# Substitutions in an antibody Fv against an RlpA family protein

The target is a bacterial septal ring lytic transglycosylase of the RlpA family, possibly a single domain of it.

Target sequence: MGHTESGEASFYDGKFQNRKTASGERYNHSLKTAAHNKIPLGSNVKVTNKSNGKSVIVKVNDRGPFAKGRVVDLSKSAFSSIGNPSSGVINVSIEVVQ

Its site spans loops, strands and helices. It includes the aromatic residues Tyr12, Phe16 and Phe66, the basic Lys15, Arg19, Lys20, Lys68 and Arg70, and the acidic Glu8, Asp13 and Asp73.

The starting antibody Fv, numbered sequentially along each chain, is: VH: QVQLQESGPGLVKPSETLSLTCTVSGGSIDVARVLWGWIRQPPGKGLEWIGSILVGESPYYNPSLKSRVTISVDTSKNQFSLKMNSMTAADTAVYYCARINADYDYAIRKYQPANINYWGQGTLVTVSS VL: QSALTQPPSVSGAPGQRVAISCTGSSAFISKGNSVHWYQQLPRTAPKLLIYGDDKRPSGVPDRFSGSQSGTSASLVITGLQPEDEADYFCQSVKRKTKTAVFGTGTKVTVL

Computed backbone of the complex, before any changes:
């Protein structure tokens, strides 16, 4: 799929460890996963931090975020691999990869 | 498909405690990034948010109701509940349970309510002597 | 007294355009704060109509649109249909208490 999109990304709080996601999988802080509102569950998405050019590939296993300007929320490990959690959000581009 | 159903008494006497339960079906109550909450609507009037809870955390309540409201979760029964003390005629309303999406607010660095994507049918609670 | 104010009613003939305002302070409506909209048909529970100011869930017709500017949000219905006769509520969040806040509600009447 050639879906591309830009906006803000944030991350899951550690308290959600082992809680169910929309796919029925349990959230794991150490895995590279994401929430998106429309991309099919199970799809892989490349997320690129626009500020530093770093990228991570994540599996979409959840729905959300719903706030204006937010396009994806990442597992903590995925976010940390391309940005600093202390910033709260980063500006990203996303691209569905198969 | 996630469904929510309120249960509890339709009639409550003044000064008594309302106790309502919401049963969640078609999905687990123990999910990430979701709040479980209660909203009420007096007949012919607007919607009033009562409060919500993130599983495993303390609930947040409407400040005007906080002193007399308790929301709790029972994950083993896939249910959450509302207790409201000291009921008066002004509390007569349709009570809805709800599944509320939670978004991270990076300015305050906390999860907070976003949109409400699942509502129960609503149950009328009348407070009458 | 509500933190989010809507007109009590608006009306239009089939095919016309109606707009519903939702006005609050910057604590409730701002660039960093989303507004959501709900449609409540008679004797039913509300349902999500618009989220994140301007996004439609699946199944919501494109004649419904939302926007936000300053401390005001707007819901617009174009091509008004008889089935659009309902109550409409805006909703945001009060960040200090982490609570949802609803607007006063607007009855749309189709003439």
């Amino acid at each position: 799929m050639g879906h591309t999109e830009s906006g803000e990304a944030s991350f899951y709080d550690g308290k959600f460890q082992n809680r169910k996601t929309a796919s029925g999988e349990r959230y794991n802080h150490s895995l590279k996963t994401a929430a998106h509102n429309k991309i099919p569950l199970g799809s892989n998405v490349k997320v690129t931090n626009k500020s530093n050019g770093k990228s991570v590939i994540v599996k979409v296993n959840d729905r959300g975020p719903f706030a204006k300007g937010r396009v994806v929320d990442l597992s903590k490990s995925a976010f940390s691999s391309i940005g600093n959690p202390s910033s709260g959000v980063i500006n990203v581009s996303i691209e569905v990869v198969q | 498909q996630v469904q929510l159903q309120e249960s509890g008494p339709g009639l409550v006497k003044p000064s008594e405690t309302l106790s309502l339960t919401c049963t969640v079906s078609g999905g687990s109550i123990d999910v990430a990034r979701v709040l479980w909450g209660w909203i009420r609507q007096p007949p012919g009037k607007g919607l009033e948010w009562i409060g919500s809870i993130l599983v495993g955390e303390s609930p947040y309540y409407n400040p005007s109701l906080k002193s007399r409201v308790t929301i709790s979760v029972d994950t083993s029964k896939n249910q959450f509940s509302l207790k409201m003390n000291s009921m008066t005629a002004a509390d007569t309303a349709v009570y809805y349970c709800a599944r509320i999406n939670a978004d991270y607010d990076y300015a305050i660095r906390k999860y907070q309510p976003a949109n409400i994507n699942y509502w129960g049918q609503g149950t009328l609670v009348t407070v009458s002597s | 007294q509500s933190a989010l104010t809507q007109p009590p009613s608006v009306s239009g003939a089939p095919g016309q355009r109606v707009a519903i305002s939702c006005t609050g302070s910057s604590a409730f409506i701002s660039k960093g704060n989303s507004v959501h909209w709900y449609q409540q048909l008679p004797r039913t529970a509300p349902k999500l109509l618009i989220y994140g100011d301007d996004k439609r869930p699946s199944g919501v017709p494109d004649r419904f649109s939302g926007s936000q500017s300053g401390t005001s949000a707007s819901l617009v219905i174009t091509g008004l249909q008889p089935e659009d006769e309902a109550d409409y509520f805006c909703q945001s969040v009060k960040r200090k208490t982490k609570t949802a806040v609803f607007g006063t509600g607007t009855k749309v009447t189709v003439l």

All structures and outcomes here are computed, and none has been measured in a lab. Each mutant is made from the running best, initially the starting design, and compared with it.

Mutant 1 has methionine in place of heavy-chain Asn101, a CDR-H3 residue that rests against target Phe66. The substitution is predicted to be harmful and is dropped. Methionine still touches Phe66, so the contacts do not explain the loss, but a more hydrophobic side chain is no automatic gain beside an aromatic ring.

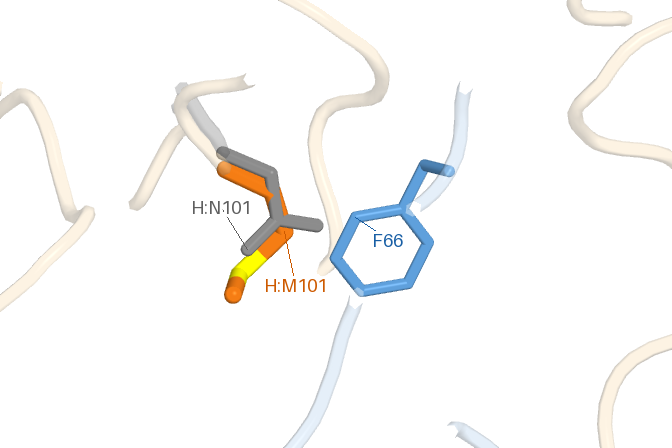
Methionine (orange) in place of heavy-chain Asn101 (gray), with target Phe66 (blue). Throughout, dashed lines are the polar contacts of just the one model drawn; the description keeps to bonds found in a majority of the models.

Mutant 2 combines serine in place of heavy-chain Asn101 with aspartate in place of heavy-chain Tyr104, both in CDR-H3. The asparagine touches target Phe66, and the tyrosine's backbone hydrogen-bonds to target Arg70. The pair is predicted to be harmless but no better, so the running best stands. Serine keeps the Phe66 contact, aspartate forms a salt bridge with Arg70, and other contacts shift. Gains and losses may cancel.

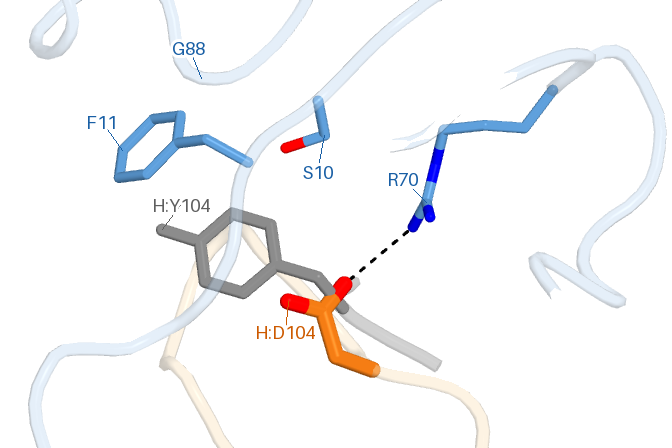
Aspartate in place of heavy-chain Tyr104, with target Ser10, Phe11, Arg70 and Gly88.

Mutant 3 puts tyrosine in place of heavy-chain Arg109 in CDR-H3 and leucine in place of light-chain Ser34 in CDR-L1. The old residues hydrogen-bond to the target backbone at Ser86 and Lys68, respectively. This mutant is expected to reduce affinity sharply and is discarded. Tyrosine finds no lasting contact, leucine lies against target Ala67 and Lys68 without the hydrogen bond, and heavy-chain Tyr111 loses hold of target Asp13. The lost polar contacts are a plausible cause, though neither substitution can be blamed alone.

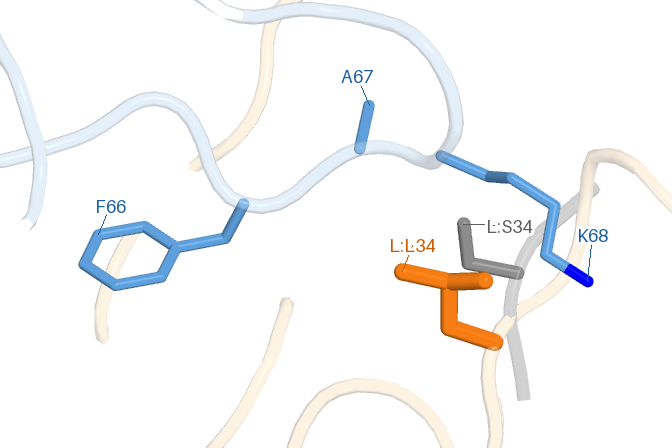
Leucine in place of light-chain Ser34, with target Phe66, Ala67 and Lys68.

Mutant 4 has glutamate in place of heavy-chain Asp30 in CDR-H1 and threonine in place of light-chain Asn33 in CDR-L1. The aspartate forms a salt bridge with target Arg19 and a backbone-to-backbone hydrogen bond with target Lys20, while the asparagine has no stable target partner. Together they are predicted to be helpful, and this becomes the running best. Glutamate keeps only the backbone bond, and threonine's backbone now bonds to target Lys68. That bond may outweigh the lost salt bridge, but the two effects are not separated.

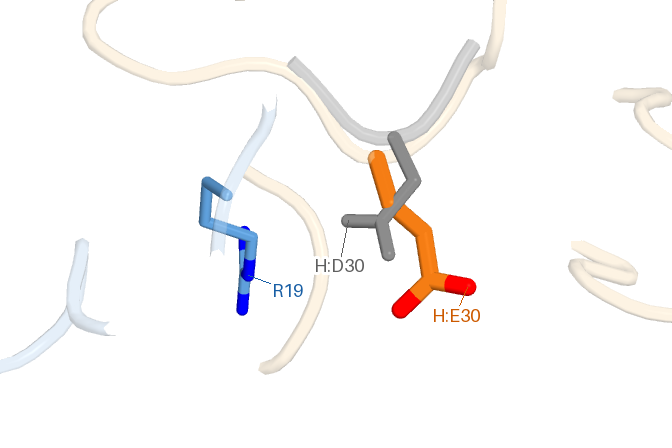
Glutamate in place of heavy-chain Asp30, with target Arg19.

Mutant 5 carries asparagine in place of light-chain Ser34, which hydrogen-bonds to the backbone of target Lys68. The substitution is expected to enhance affinity and is carried forward. Asparagine preserves the bond and also reaches target Ala67. A slightly longer polar side chain probably fits this target loop more closely while still satisfying its backbone.

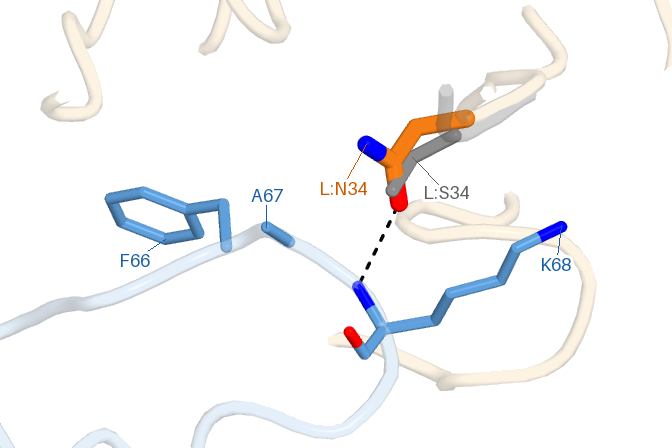
Asparagine in place of light-chain Ser34, with target Phe66, Ala67 and Lys68.

Mutant 6 has alanine in place of light-chain Ser30, a CDR-L1 residue whose backbone hydrogen-bonds to target Lys68 in the running best. The predicted effect is harmful, so serine stays. Alanine makes no persistent target contact, and light-chain Lys31 and Thr33 also lose their backbone bonds to Lys68. The serine hydroxyl may act indirectly, holding the loop in a shape that presents its backbone to the target lysine.

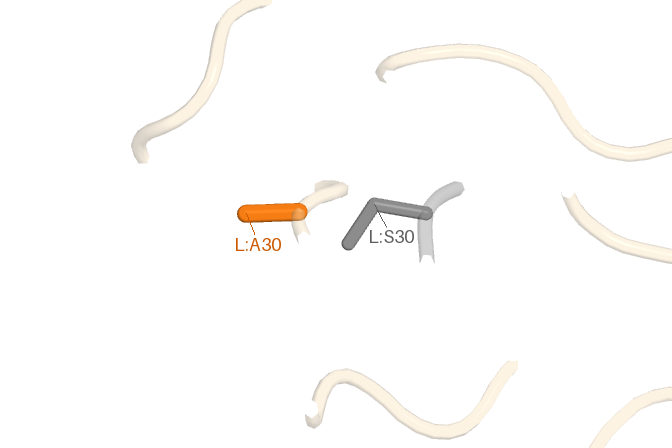
Alanine in place of light-chain Ser30, with no target residue near enough to draw.

Mutant 7 pairs lysine in place of heavy-chain Glu57 in CDR-H2 with isoleucine in place of light-chain Asp53 in CDR-L2. These acids form salt bridges with target Lys15 and Lys68, respectively. The mutant is expected to reduce affinity and is set aside. Both new residues still touch their target lysines, but the bridges are gone, as are some CDR-L1 backbone bonds. Light-chain Asp54 picks up a bridge to Lys68, apparently without making up the difference. Poorer charge matching at either position is a likely cause.

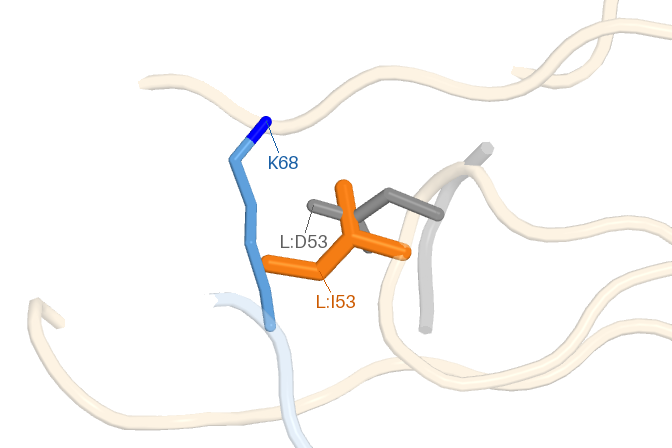
Isoleucine in place of light-chain Asp53, with target Lys68.

Mutant 8 puts glycine in place of heavy-chain Asp103. This CDR-H3 aspartate lies against target Pro65 and Phe66, hydrogen-bonds to the backbone of target Phe66 and Ala67, and sits near the like charge of target Asp73. Removing it is predicted to be harmful, and it is retained. Glycine has no stable target contact, although heavy-chain Arg33 gains a salt bridge with target Asp62. The aspartate's contacts seem worth more than any repulsion costs, and glycine may also loosen the loop.

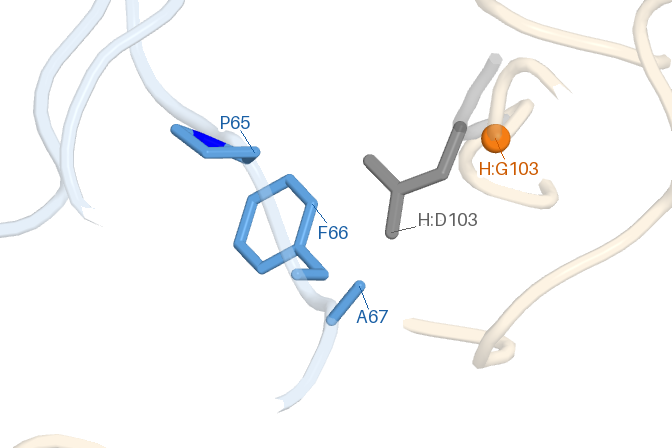
Glycine in place of heavy-chain Asp103, with target Pro65, Phe66 and Ala67.

Mutant 9 has isoleucine in place of heavy-chain Arg33, a CDR-H1 residue that lies against target Tyr12 and Phe16 and forms a salt bridge with target Asp73. The substitution is expected to reduce affinity greatly and is rejected. Isoleucine keeps the aromatic contacts but loses Asp73. This suggests that hydrophobic contact is insufficient here without a positive charge that reaches the acid.

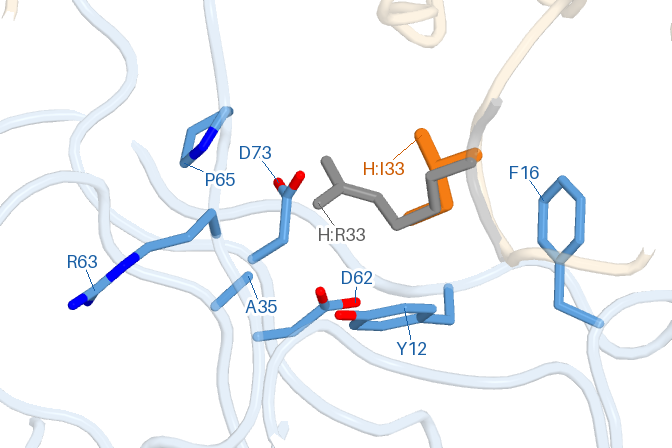
Isoleucine in place of heavy-chain Arg33, with target residues including Tyr12, Phe16, Asp62 and Asp73.

Mutant 10 combines aspartate in place of heavy-chain Glu30, a reversion, with lysine in place of heavy-chain Arg33. The glutamate's backbone bonds to target Lys20, and the arginine engages target Tyr12, Phe16 and Asp73. The combination is predicted to be harmful, and neither substitution is kept. Aspartate regains the bridge to target Arg19, though heavy-chain Val55 no longer rests on that residue. Lysine keeps the aromatic contacts and the Asp73 bridge but fits less closely against the acid. Arginine's broad, flat tip may suit this spot better, although the reversion could also account for the loss.

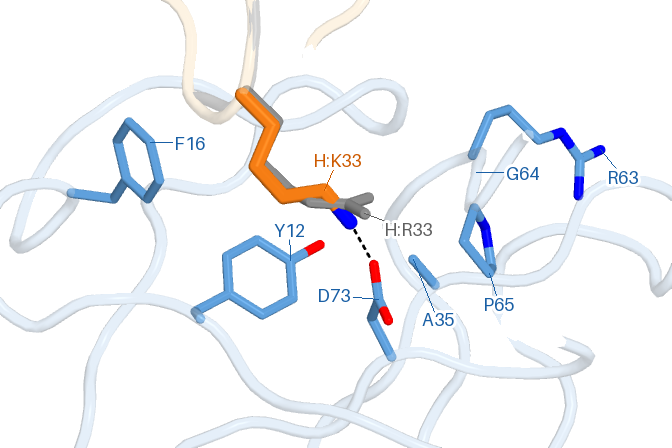
Lysine in place of heavy-chain Arg33, with target residues including Tyr12, Phe16, Pro65 and Asp73.

Mutant 11 carries isoleucine in place of heavy-chain Ala114, a CDR-H3 residue that only grazes target Phe66. It is expected to reduce affinity, so alanine remains. Isoleucine does settle against Phe66, but heavy-chain Asn115 loses contact with that ring. Hydrogen bonds from light-chain Ser30 to target Lys68 and from light-chain Tyr51 to target Asn37 also disappear. The extra bulk probably displaces its neighbours.

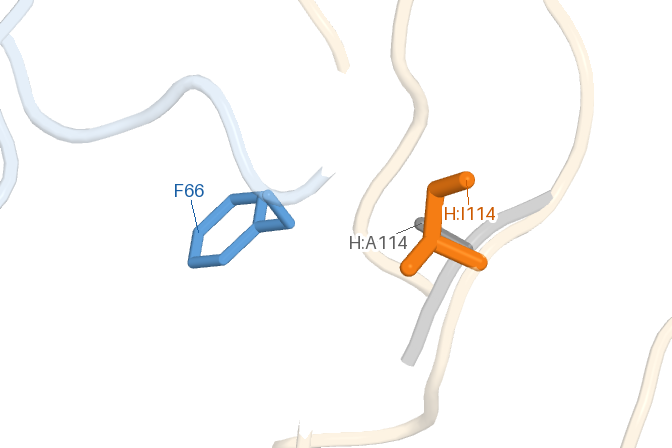
Isoleucine in place of heavy-chain Ala114, with target Phe66.

Mutant 12 has lysine in place of heavy-chain Tyr106, a CDR-H3 residue lying against target Gly88 and Val89. Predicted to be helpful, the substitution joins the running best. Lysine keeps the Val89 contact and forms a salt bridge with target Glu8. Heavy-chain Tyr104 now meets target Ser10 and Gly88, while heavy-chain Tyr111 loses a hydrogen bond to target Asp13. Lysine likely suits this spot because its hydrocarbon stem can touch the valine while its charge reaches the acid.

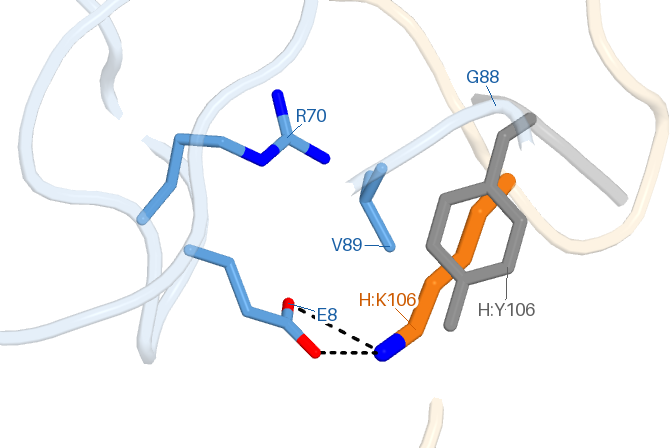
Lysine in place of heavy-chain Tyr106, with target Glu8, Arg70, Gly88 and Val89.

Mutant 13 puts methionine in place of heavy-chain Tyr104, which touches target Ser10 and Gly88 and bonds through its backbone to target Arg70. Affinity is expected to stay about the same, and the running best is unchanged. Methionine retains the Ser10 contact and the backbone bond but loses Gly88, so the aromatic ring seems dispensable.

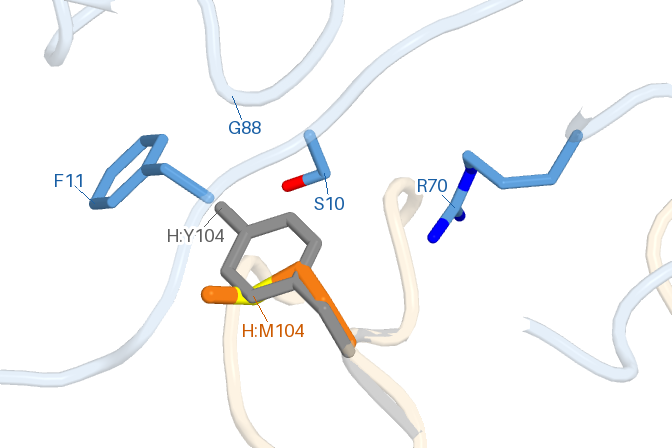
Methionine in place of heavy-chain Tyr104, with target Ser10, Phe11, Arg70 and Gly88.

Mutant 14 has phenylalanine in place of light-chain His36, a CDR-L1 residue in marginal contact with target Phe66. The substitution is predicted to be harmless, but offers no gain and is not kept. Phenylalanine likewise only brushes the ring. A new backbone bond between light-chain Gly52 and target Phe66 may offset the loss of bonds from light-chain Ser30 and Lys31 to target Lys68.

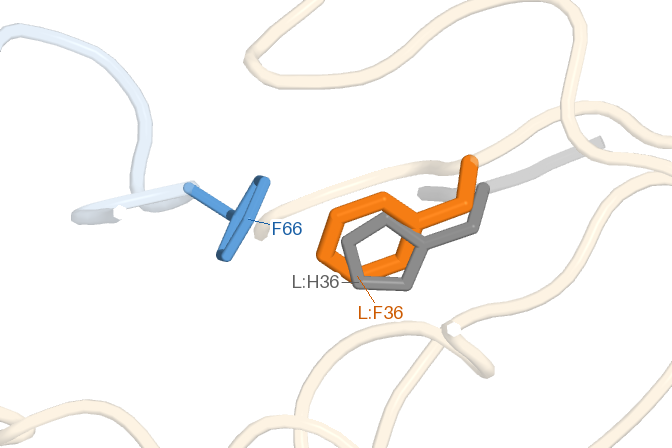
Phenylalanine in place of light-chain His36, with target Phe66.

Mutant 15 combines tryptophan in place of heavy-chain Tyr104 with tyrosine in place of heavy-chain Lys106. The outgoing tyrosine contacts target Ser10, Gly88 and Arg70, and the lysine engages target Glu8 and Val89. The pair is predicted to be very harmful and is dropped. Tryptophan keeps only the backbone bond to Arg70, and the restored tyrosine touches Gly88 and Val89 with no bridge to Glu8. Undoing the earlier gain probably explains part of the loss, and a poorly fitting tryptophan may add to it.

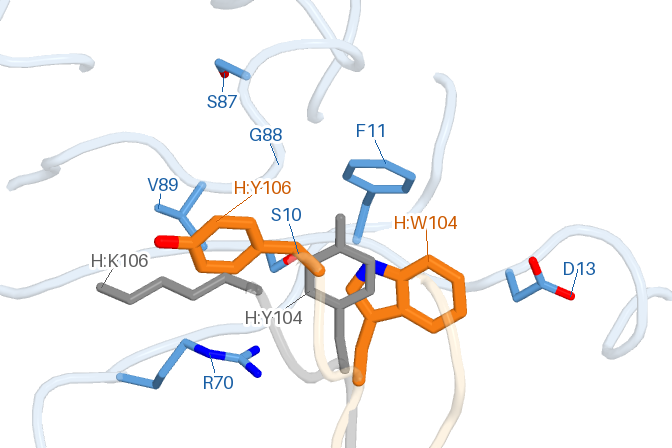
Tryptophan in place of heavy-chain Tyr104 and tyrosine in place of heavy-chain Lys106, with target residues including Ser10, Arg70, Gly88 and Val89.

Mutant 16 carries isoleucine in place of light-chain Thr99, a CDR-L3 residue with no consistent target contact. The predicted effect is neutral, and threonine stays. Isoleucine does not engage the target either, which probably explains the indifference.

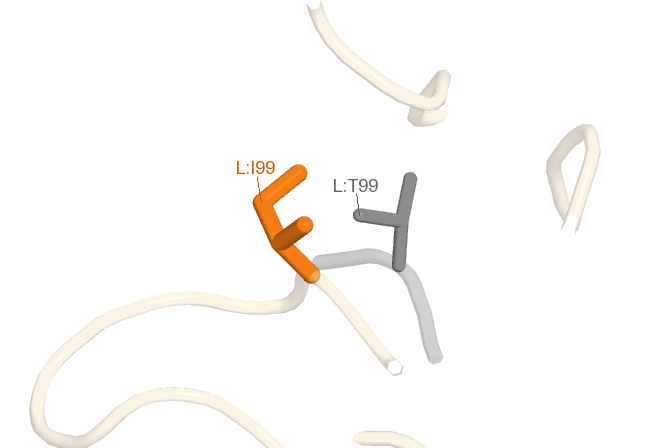
Isoleucine in place of light-chain Thr99, with no target residue near enough to draw.

Mutant 17 has histidine in place of light-chain Asn34, which touches target Ala67 and hydrogen-bonds to the backbone of target Lys68. A large reduction in affinity is expected, so asparagine is retained. Histidine keeps those contacts and also presses against Lys68, but light-chain Ser30, Lys31 and Thr33 all lose their backbone bonds to that lysine. The ring may crowd it away from the loop. Leucine in mutant 3 also pressed on Lys68, consistent with limited room here.

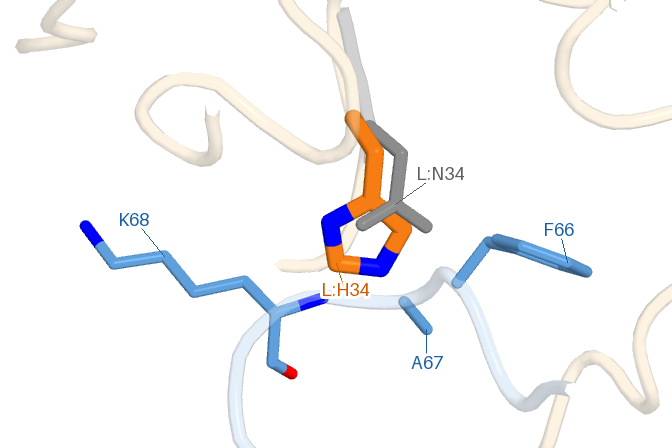
Histidine in place of light-chain Asn34, with target Phe66, Ala67 and Lys68.

The best design overall is mutant 12. It has glutamate in place of heavy-chain Asp30, lysine in place of heavy-chain Tyr106, threonine in place of light-chain Asn33 and asparagine in place of light-chain Ser34. It is predicted to be far better than the start, and its interface is modelled with confidence.

Final sequence: VH: QVQLQESGPGLVKPSETLSLTCTVSGGSIEVARVLWGWIRQPPGKGLEWIGSILVGESPYYNPSLKSRVTISVDTSKNQFSLKMNSMTAADTAVYYCARINADYDKAIRKYQPANINYWGQGTLVTVSS VL: QSALTQPPSVSGAPGQRVAISCTGSSAFISKGTNVHWYQQLPRTAPKLLIYGDDKRPSGVPDRFSGSQSGTSASLVITGLQPEDEADYFCQSVKRKTKTAVFGTGTKVTVL

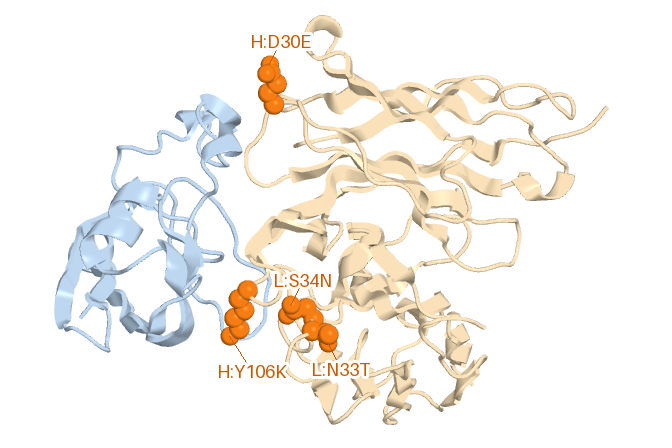
The final complex, with the target pale blue, the binder pale orange and side chains that differ from the start as orange spheres.

On the heavy chain, the predictions favor arginine at 33, against target Tyr12, Phe16 and Asp73, aspartate at 103, bonded to the backbone of target Phe66 and Ala67, and lysine at 106, reaching target Glu8. Heavy-chain position 104 accepts tyrosine or methionine, while tryptophan is suspect. On the light chain, they favor serine at 30 and a compact, polar asparagine at 34, which appear to keep the CDR-L1 backbone gathered around target Lys68. Heavy-chain Glu30 and light-chain Thr33 are supported only as a pair, as are the acids at heavy-chain 57 and light-chain 53 that face target lysines.

The predictions disfavor larger hydrophobic residues at heavy-chain 101 and 114 beside target Phe66, bulk at light-chain 34, and removal of the charged side chains at heavy-chain 33 and 103. Overall, they favor matched charges and intact backbone hydrogen bonds over added hydrophobic bulk.